# Designing an antibody Fv against xanthine phosphoribosyltransferase

The surface our antibody covers on xanthine phosphoribosyltransferase runs from the end of one helix, through a short loop, into the next helix. Phenylalanines sit in the middle, flanked by acidic residues and a lysine. All the structures and binding effects we will see come from computation, and none has been measured.

The target sequence: MYDKNFVSMDQMPVIVSDLVSDIDEAGISPKVIIAISKGGLIPATMISYYYDCPIVTYDPVEDCFSTNNDISSECIIVDDVIDTGNTVNSVISLLEDEFFFTKEDISRIRVASIFATRNNTIVDFYHDEISYHDSVSFEFKQFI

The starting antibody: VH: QITLKESGPTLVKPTQTLTLTCTFSGFSLSTPGVNISWIRQPPGKALEWLASIVSENYILYNPSLKSRLTVTKDTSKNQVVLTMTNMDPVDTATYYCARGEKNIFDYWGQGTLVTVSS VL: DIQMTQSPSSLSTSVGDRVTITCRASQDISKWVAWYQQKPGKAPKLLIYDASTLQSGVASRFSGSGSGTDFTFTISSLQPEDVATYFCQQYWSKPLTFGQGTKLEIK

Predicted complex (target, then binder):
Amino acid sequence: MYDKNFVSMDQMPVIVSDLVSDIDEAGISPKVIIAISKGGLIPATMISYYYDCPIVTYDPVEDCFSTNNDISSECIIVDDVIDTGNTVNSVISLLEDEFFFTKEDISRIRVASIFATRNNTIVDFYHDEISYHDSVSFEFKQFI
Amino acid sequence: QITLKESGPTLVKPTQTLTLTCTFSGFSLSTPGVNISWIRQPPGKALEWLASIVSENYILYNPSLKSRLTVTKDTSKNQVVLTMTNMDPVDTATYYCARGEKNIFDYWGQGTLVTVSS
Amino acid sequence: DIQMTQSPSSLSTSVGDRVTITCRASQDISKWVAWYQQKPGKAPKLLIYDASTLQSGVASRFSGSGSGTDFTFTISSLQPEDVATYFCQQYWSKPLTFGQGTKLEIK
Repeated sequence: MYDKNFVSMDQMPVIVSDLVSDIDEAGISPKVIIAISKGGLIPATMISYYYDCPIVTYDPVEDCFSTNNDISSECIIVDDVIDTGNTVNSVISLLEDEFFFTKEDISRIRVASIFATRNNTIVDFYHDEISYHDSVSFEFKQFI
Repeated sequence: QITLKESGPTLVKPTQTLTLTCTFSGFSLSTPGVNISWIRQPPGKALEWLASIVSENYILYNPSLKSRLTVTKDTSKNQVVLTMTNMDPVDTATYYCARGEKNIFDYWGQGTLVTVSS
Repeated sequence: DIQMTQSPSSLSTSVGDRVTITCRASQDISKWVAWYQQKPGKAPKLLIYDASTLQSGVASRFSGSGSGTDFTFTISSLQPEDVATYFCQQYWSKPLTFGQGTKLEIK
């Protein structure tokens, strides 16, 4: 039994298919996917396979990328749920600070998630909207 | 106190390689958003960005000059070194190293004039 | 590459006068312009960034405005120590580029 706040593994291909359809309609062709660890890893990996492009992981605890290779402003930052956008802003700051990203580079960055909160301004592509107090669960986080 | 100082030869013959050293103090390249950049100014002409070293090993070059430029660092000596190959009289300029805060330059060395002539 | 074209190339005016220097970008660069002062024999000094934000420690007689392609740098009341060449710089995209400069002199 599925509801809006639970995402099963069976739903993931449909969700990602809809996301990449929206990304394609926007005329975006990413050269790298930046996955926010860990929640973003599964959707980012699926998107990276669709575009046949590298994936780089961002560690929010250490504020670093898994590699400095393949970093490009033609990128999509991916997380599972984006509420405040603070982690995305941390990724953008790291790109400015350590990769000499100009304002033009930042303007090319796109942000995708499975869920975004109502009235968010940072997410370019999302599957569905949630309210601030909603809880969300993903089957891929509950594997025991 | 933040300081930068350029050192190296003031006269270079055509086809030779220029090597300039920027010695800096009062800040660290490991500080987020900080870079050291090489910028030159031909007499009476606009400043031209040459290269930036951003973080430990991330280096960017002006695409028009990339094949001639190399930047290296020695963090134990607080030095950044610019190498520019195949010098020509049109490369005569004052060469600056500057501290960048992201893409703008808030502290500059006094510059060193490099003349390229026979 | 983005070209930054300054006007005028030189300017001679009197102490106390209002000075206006313009910089035009070859494309829309939003507000991503900095202004520098370079006194004879000295390195450039950052005065203004983000088109209109005054760098810490810079006199309030200096100001900047503009967005898109047209930018203006103003000295509200020229002082003798303001004799210098003034440059704009864009930082919208790489390579970073500078205007050719405006030489300011006192009559």

Numbering runs sequentially along each chain, without an antibody scheme. Each step edits the incumbent, the best design so far.

Step 1. We begin with heavy-chain Pro32→Arg + light-chain Trp32→Asp + light-chain Trp92→Tyr. The proline rests on target Asp97, and both tryptophans touch target Lys103. The predicted effect is positive, and we keep all three edits. The arginine forms salt bridges with target Asp63 and Asp97, the aspartate pairs with Lys103, and the tyrosine preserves backbone hydrogen bonds to Thr102 and Glu104. Matching charges probably helps, though we cannot credit any one edit.

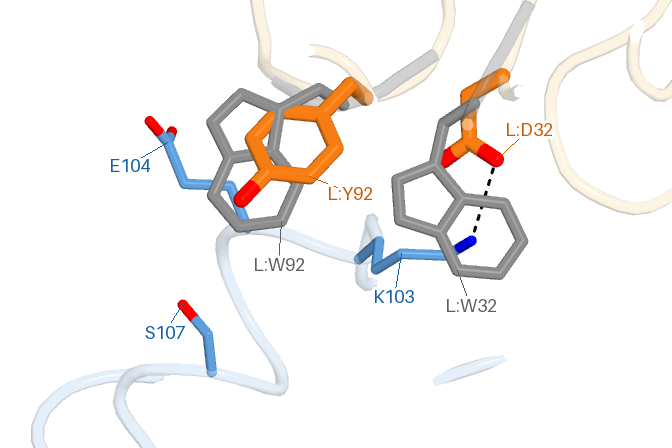
Light-chain Trp92→Tyr + Trp32→Asp near target Lys103 and Glu104, with old side chains gray, new ones orange and target residues blue. The close-ups each come from a single predicted structure, whose polar contacts are dashed; the description keeps to bonds found in a majority of the models.

Step 2. Take heavy-chain Arg32→Trp + heavy-chain Ser55→Ala + light-chain Tyr91→Asn. The arginine bridges two target aspartates, the serine hydrogen-bonds to target Glu98, and the tyrosine grazes Thr102. Predicted affinity falls sharply. Tryptophan lies against the helix but cannot form salt bridges, and alanine makes no lasting contact, so lost polar pairing is a likely cause.

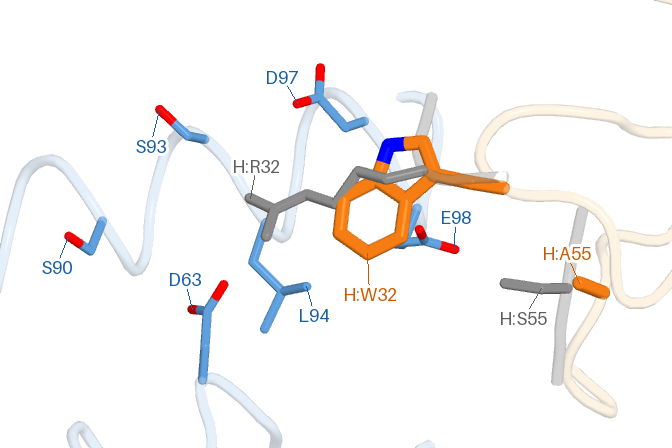
Heavy-chain Arg32→Trp + Ser55→Ala beside target Asp63, Asp97 and Glu98.

Step 3. In CDR-H2 we have heavy-chain Ser52→Lys + Tyr58→Phe, replacing residues that touch target Phe100 and Phe99, respectively. The pair is computed to be strongly unfavorable. No reliable pose emerges, so contacts cannot explain it, although a long, charged lysine may fit poorly beside Phe100.

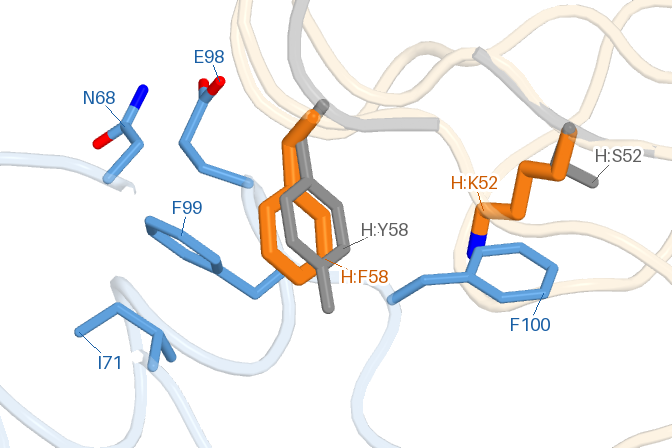
Heavy-chain Tyr58→Phe + Ser52→Lys, laid onto the earlier design's pose near target Phe99 and Phe100.

Step 4. Consider heavy-chain Tyr58→Phe + heavy-chain Asn103→Asp + light-chain Ser93→Asn. The old residues meet target Phe99, Phe100 and Glu104, in that order. The modelled interaction gets much weaker. Again the pose is too uncertain to read; perhaps another negative charge is unwelcome on this acidic surface.

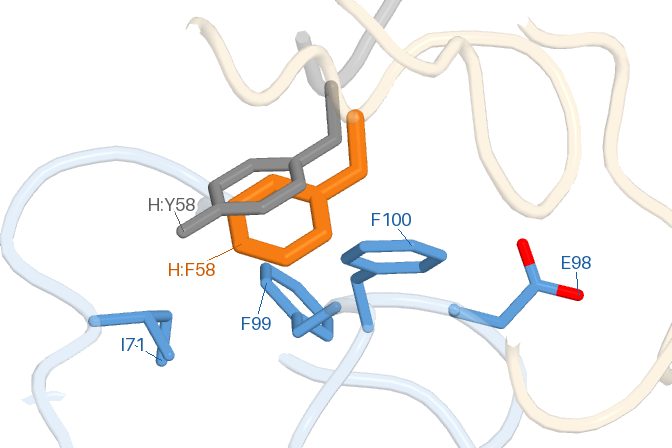
Heavy-chain Tyr58→Phe, overlaid on the earlier design's pose near target Ile71 and Phe99.

Step 5. Next is heavy-chain Glu56→Asn + heavy-chain Gly100→Ala + light-chain Ser93→Ala. Only the serine has a steady partner, hydrogen-bonding to target Glu104. Predicted affinity rises, and this becomes the incumbent. The asparagine touches target Glu98 and bonds through its backbone to Asn68. The heavy-chain alanine makes no steady contact, while the light-chain alanine still leans on Glu104. Removing a negative charge near Glu98 may relieve repulsion.

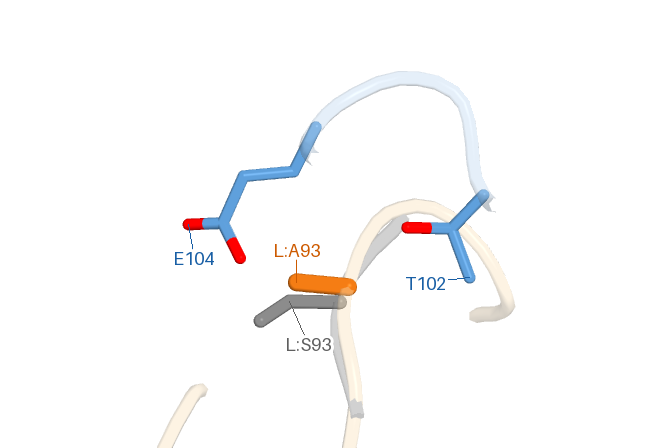
Light-chain Ser93→Ala beside target Thr102 and Glu104.

Step 6. Now comes heavy-chain Asn56→Leu + heavy-chain Tyr58→Met + light-chain Ala93→Ser. On the target, the asparagine touches Asn68 and Glu98, the tyrosine Phe99 and Phe100, and the alanine Glu104. The predicted effect is negative. Serine regains its hydrogen bond, but leucine finds no partner and methionine reaches only Phe99. The loosening of CDR-H2 seems to outweigh the restored bond.

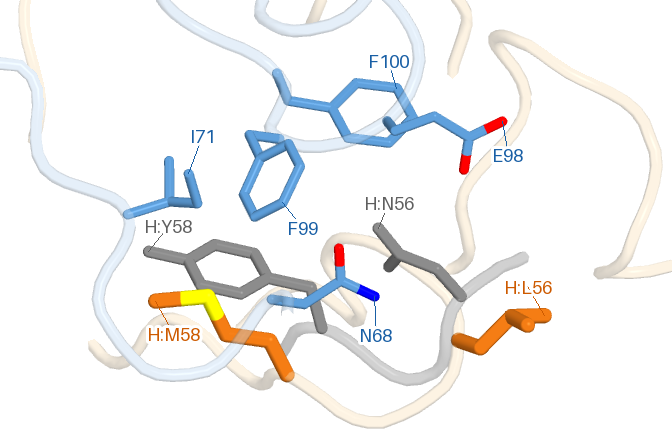
Heavy-chain Asn56→Leu + Tyr58→Met near target Asn68, Glu98 and Phe99.

Step 7. Here we test heavy-chain Arg32→Pro + heavy-chain Gly33→Tyr + light-chain Tyr92→Trp. The arginine pairs with target Asp63 and Asp97, the glycine brushes Asp97, and the tyrosine lies along Thr102 to Glu104. Predicted affinity decreases greatly. Tryptophan keeps its position's contacts and the new tyrosine meets Asp97, but proline holds nothing, which points to the missing salt bridges.

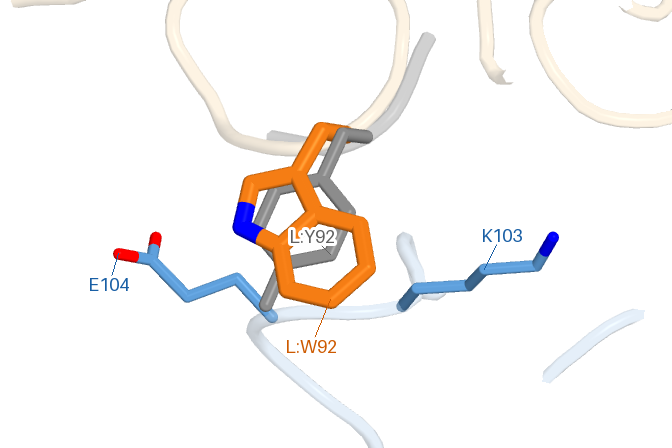
Light-chain Tyr92→Trp against target Lys103 and Glu104.

Step 8. What about heavy-chain Tyr58→Asn + light-chain Lys94→Leu? The tyrosine covers target Phe99 and Phe100, and the lysine pairs with Asp105. The modelled interaction gets weaker. Asparagine touches target Asn68 and Phe99 and bonds to the Glu98 backbone, while leucine settles on Thr102. These contacts apparently do not repay the loss of an aromatic ring and a salt bridge.

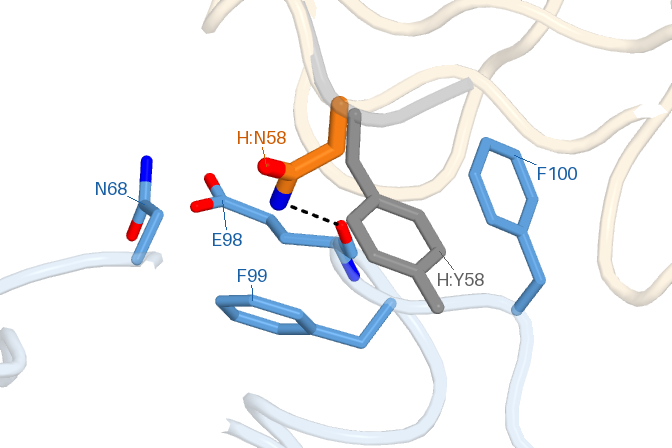
Heavy-chain Tyr58→Asn among target Asn68, Glu98, Phe99 and Phe100.

Step 9. We turn to heavy-chain Asn35→Gly + Val54→Leu. Both old residues touch target Phe100, and the valine also meets Glu98. This is computed to be favorable, so both edits carry forward. Leucine spans Phe99 and Phe100, while glycine hardly reaches the target. Heavy-chain Arg32 also shifts, pairing with target Asp63 and Glu98 and bonding to the Asp63 backbone. A better hydrophobic fit is plausible, perhaps with glycine making room.

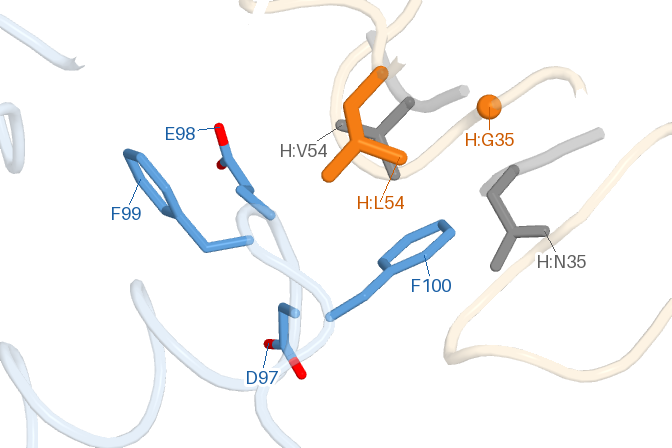
Heavy-chain Val54→Leu + Asn35→Gly around target Phe99 and Phe100.

Step 10. Take heavy-chain Arg32→Gly + heavy-chain Leu60→Gly + light-chain Asp32→Ile. The arginine holds target Asp63 and Glu98, the framework leucine touches Phe100, and the aspartate pairs with Lys103. Predicted affinity falls. The glycines offer almost no contact, and isoleucine touches Lys103 without answering its charge. Lost salt bridges and lost packing may both contribute.

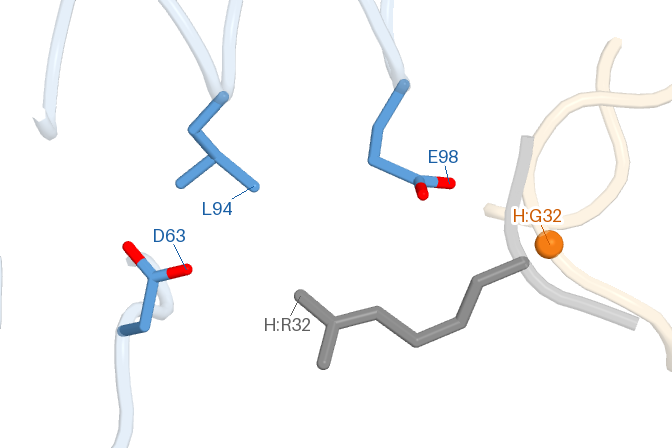
Heavy-chain Arg32→Gly near target Asp63, Leu94 and Glu98.

Step 11. The edits are heavy-chain Leu54→Phe + Tyr58→His + Asn103→Ser. The leucine spans target Phe99 and Phe100, while the tyrosine and asparagine bond to the target backbone at Ile71 and Phe100. The predicted effect is strongly negative. Both hydrogen bonds vanish; phenylalanine and serine touch only Phe100, and histidine only Phe99. The shorter polar side chains probably cannot reach their backbone partners.

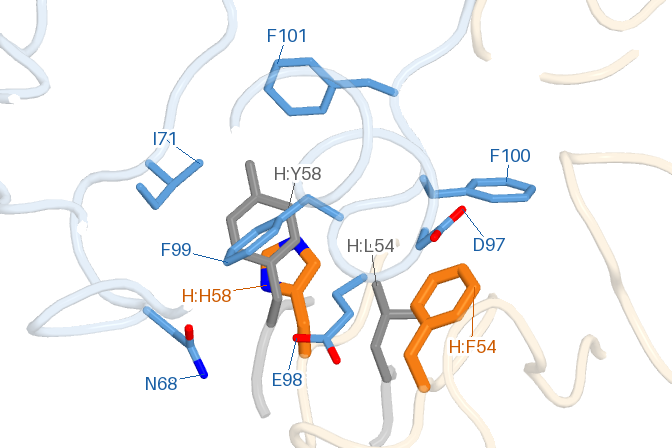
Heavy-chain Tyr58→His + Leu54→Phe beside target Ile71, Phe99 and Phe100.

Step 12. Consider heavy-chain Val34→Phe + Leu54→Phe + Asn56→Lys. The valine skims target Phe100, the leucine covers Phe99 and Phe100, and the asparagine bonds to Asn68 and the Glu98 backbone. Predicted affinity decreases steeply. Heavy-chain Phe54 touches target Glu98 through Phe100, but heavy-chain Phe34 adds little, and lysine loses the Glu98 backbone bond. Since heavy-chain Arg32 also loses a salt bridge, the added bulk may disturb the fit.

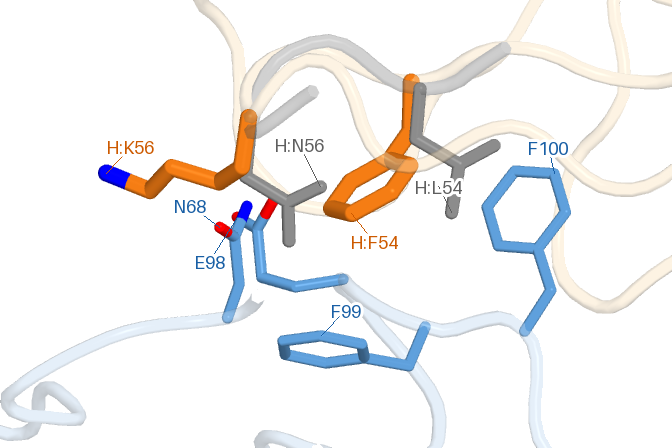
Heavy-chain Leu54→Phe + Asn56→Lys near target Asn68, Glu98, Phe99 and Phe100.

Step 13. Now we have heavy-chain Gly33→Arg + Asn56→Arg + Ala100→Val. The glycine just reaches target Asp97, Glu98 and Phe100, the asparagine holds Asn68, Glu98 and Phe99, and the alanine touches Phe100. The combination is computed to be highly unfavorable. Yet the arginines form salt bridges with Asp97 and Glu98, and valine still meets Phe100. Contacts explain this only partly; crowding and the asparagine's lost hydrogen bonds may cost more than the charges earn.

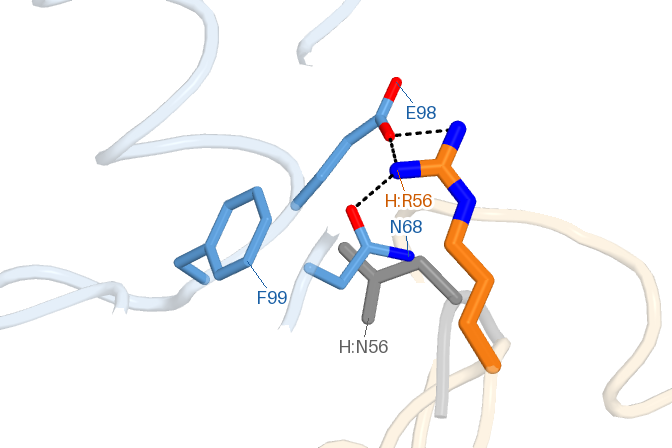
Heavy-chain Asn56→Arg beside target Asn68, Glu98 and Phe99.

Step 14. Next is heavy-chain Lys102→Gly + light-chain Tyr92→Trp + light-chain Ala93→Ser. The lysine pairs with target Asp97, the tyrosine follows Thr102 to Glu104, and the alanine touches Glu104. The modelled interaction gets far weaker. Tryptophan retains the backbone bonds and serine bonds to Glu104, but glycine gives up the salt bridge, a likely cost. As in step 7, light-chain Ser30 also loses its hydrogen bond to target Lys103.

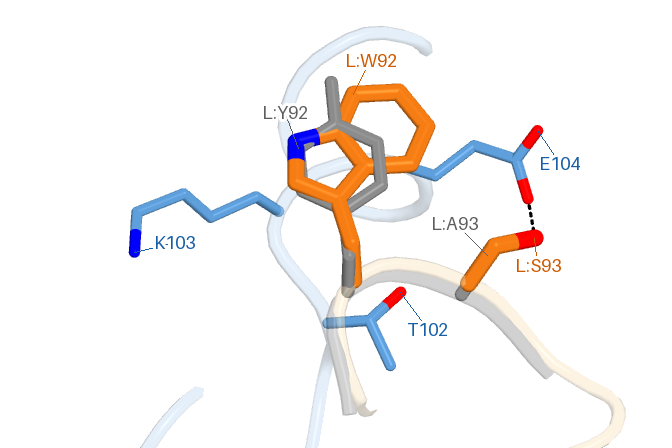
Light-chain Tyr92→Trp + Ala93→Ser along target Thr102, Lys103 and Glu104.

Step 15. What about heavy-chain Arg32→Lys + heavy-chain Lys102→Arg + light-chain Ala93→Met? The old arginine pairs with target Asp63 and Glu98, the old lysine with Asp97, and the alanine touches Glu104. Predicted affinity is essentially unchanged, and the incumbent stays. The new lysine merely touches Glu98, the new arginine bridges Glu96 and Asp97, and methionine rests on Glu104. Gains and losses may cancel.

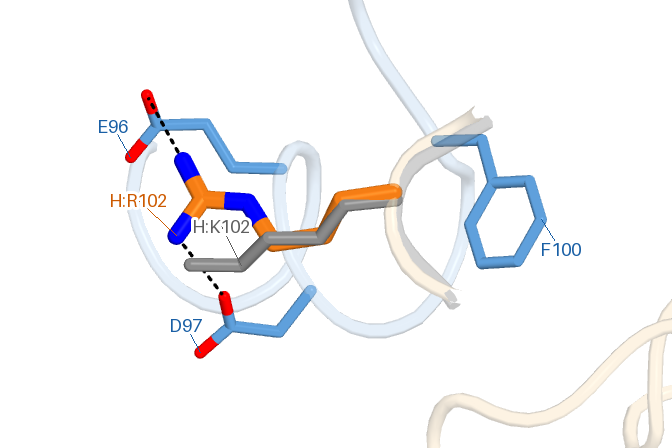
Heavy-chain Lys102→Arg near target Glu96 and Asp97.

Step 16. In CDR-H3 we test heavy-chain Lys102→Phe + Asn103→Leu. The lysine pairs with target Asp97, and the asparagine bonds to the Phe100 backbone. Predicted affinity falls a long way. Phenylalanine lies against target Glu96 and Asp97, and leucine against Phe100 and Thr102. Both polar links disappear, and covering polar groups without partnering them is probably costly.

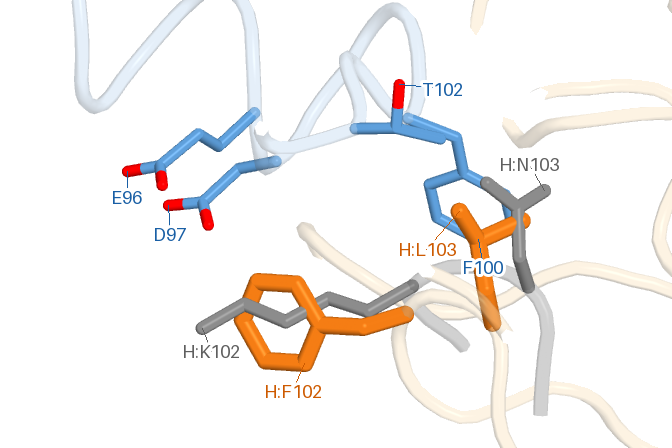
Heavy-chain Lys102→Phe + Asn103→Leu beside target Glu96, Asp97, Phe100 and Thr102.

The best design overall is that of step 9, carrying the edits of steps 1, 5 and 9. Its interface is confidently modelled, and its predicted affinity is far above that of the start.

Its sequence: VH: QITLKESGPTLVKPTQTLTLTCTFSGFSLSTRGVGISWIRQPPGKALEWLASILSNNYILYNPSLKSRLTVTKDTSKNQVVLTMTNMDPVDTATYYCARAEKNIFDYWGQGTLVTVSS VL: DIQMTQSPSSLSTSVGDRVTITCRASQDISKDVAWYQQKPGKAPKLLIYDASTLQSGVASRFSGSGSGTDFTFTISSLQPEDVATYFCQQYYAKPLTFGQGTKLEIK

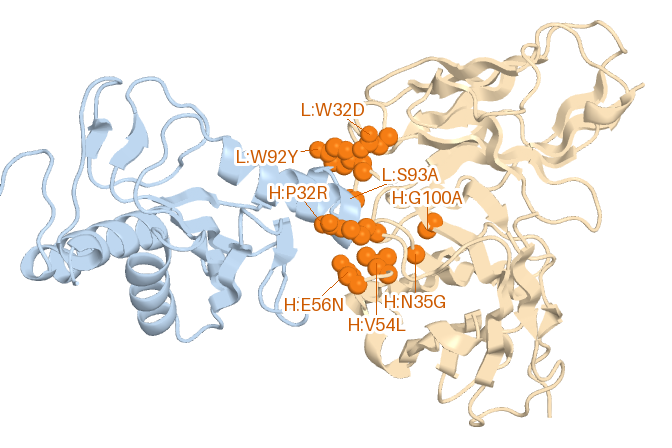
The whole final complex, with the target pale blue, the binder pale orange, and side chains that differ from the start as orange spheres.

So what does this target want? Because the edits came in groups, preferences at single positions remain inferences. At the center, the predictions favor modest hydrophobic side chains, heavy-chain Leu54, Leu60 and Ala100, around target Phe99 and Phe100. Beside them, they favor neutral residues that hydrogen-bond to the target backbone: heavy-chain Asn56, Tyr58 and Asn103.

At the rim, they favor matched charges. Heavy-chain positions 32 and 102 suit basic side chains facing target Asp63, Asp97 and Glu98. Light-chain Asp32 and Lys94 answer target Lys103 and Asp105, while light-chain Tyr92 lays its backbone along target Thr102 to Glu104. The predictions disfavor combinations that strip these charges, replace the backbone-bonding side chains, or crowd heavy-chain positions 33, 34, 52, 54 and 56 with bulky residues, even when new salt bridges appear.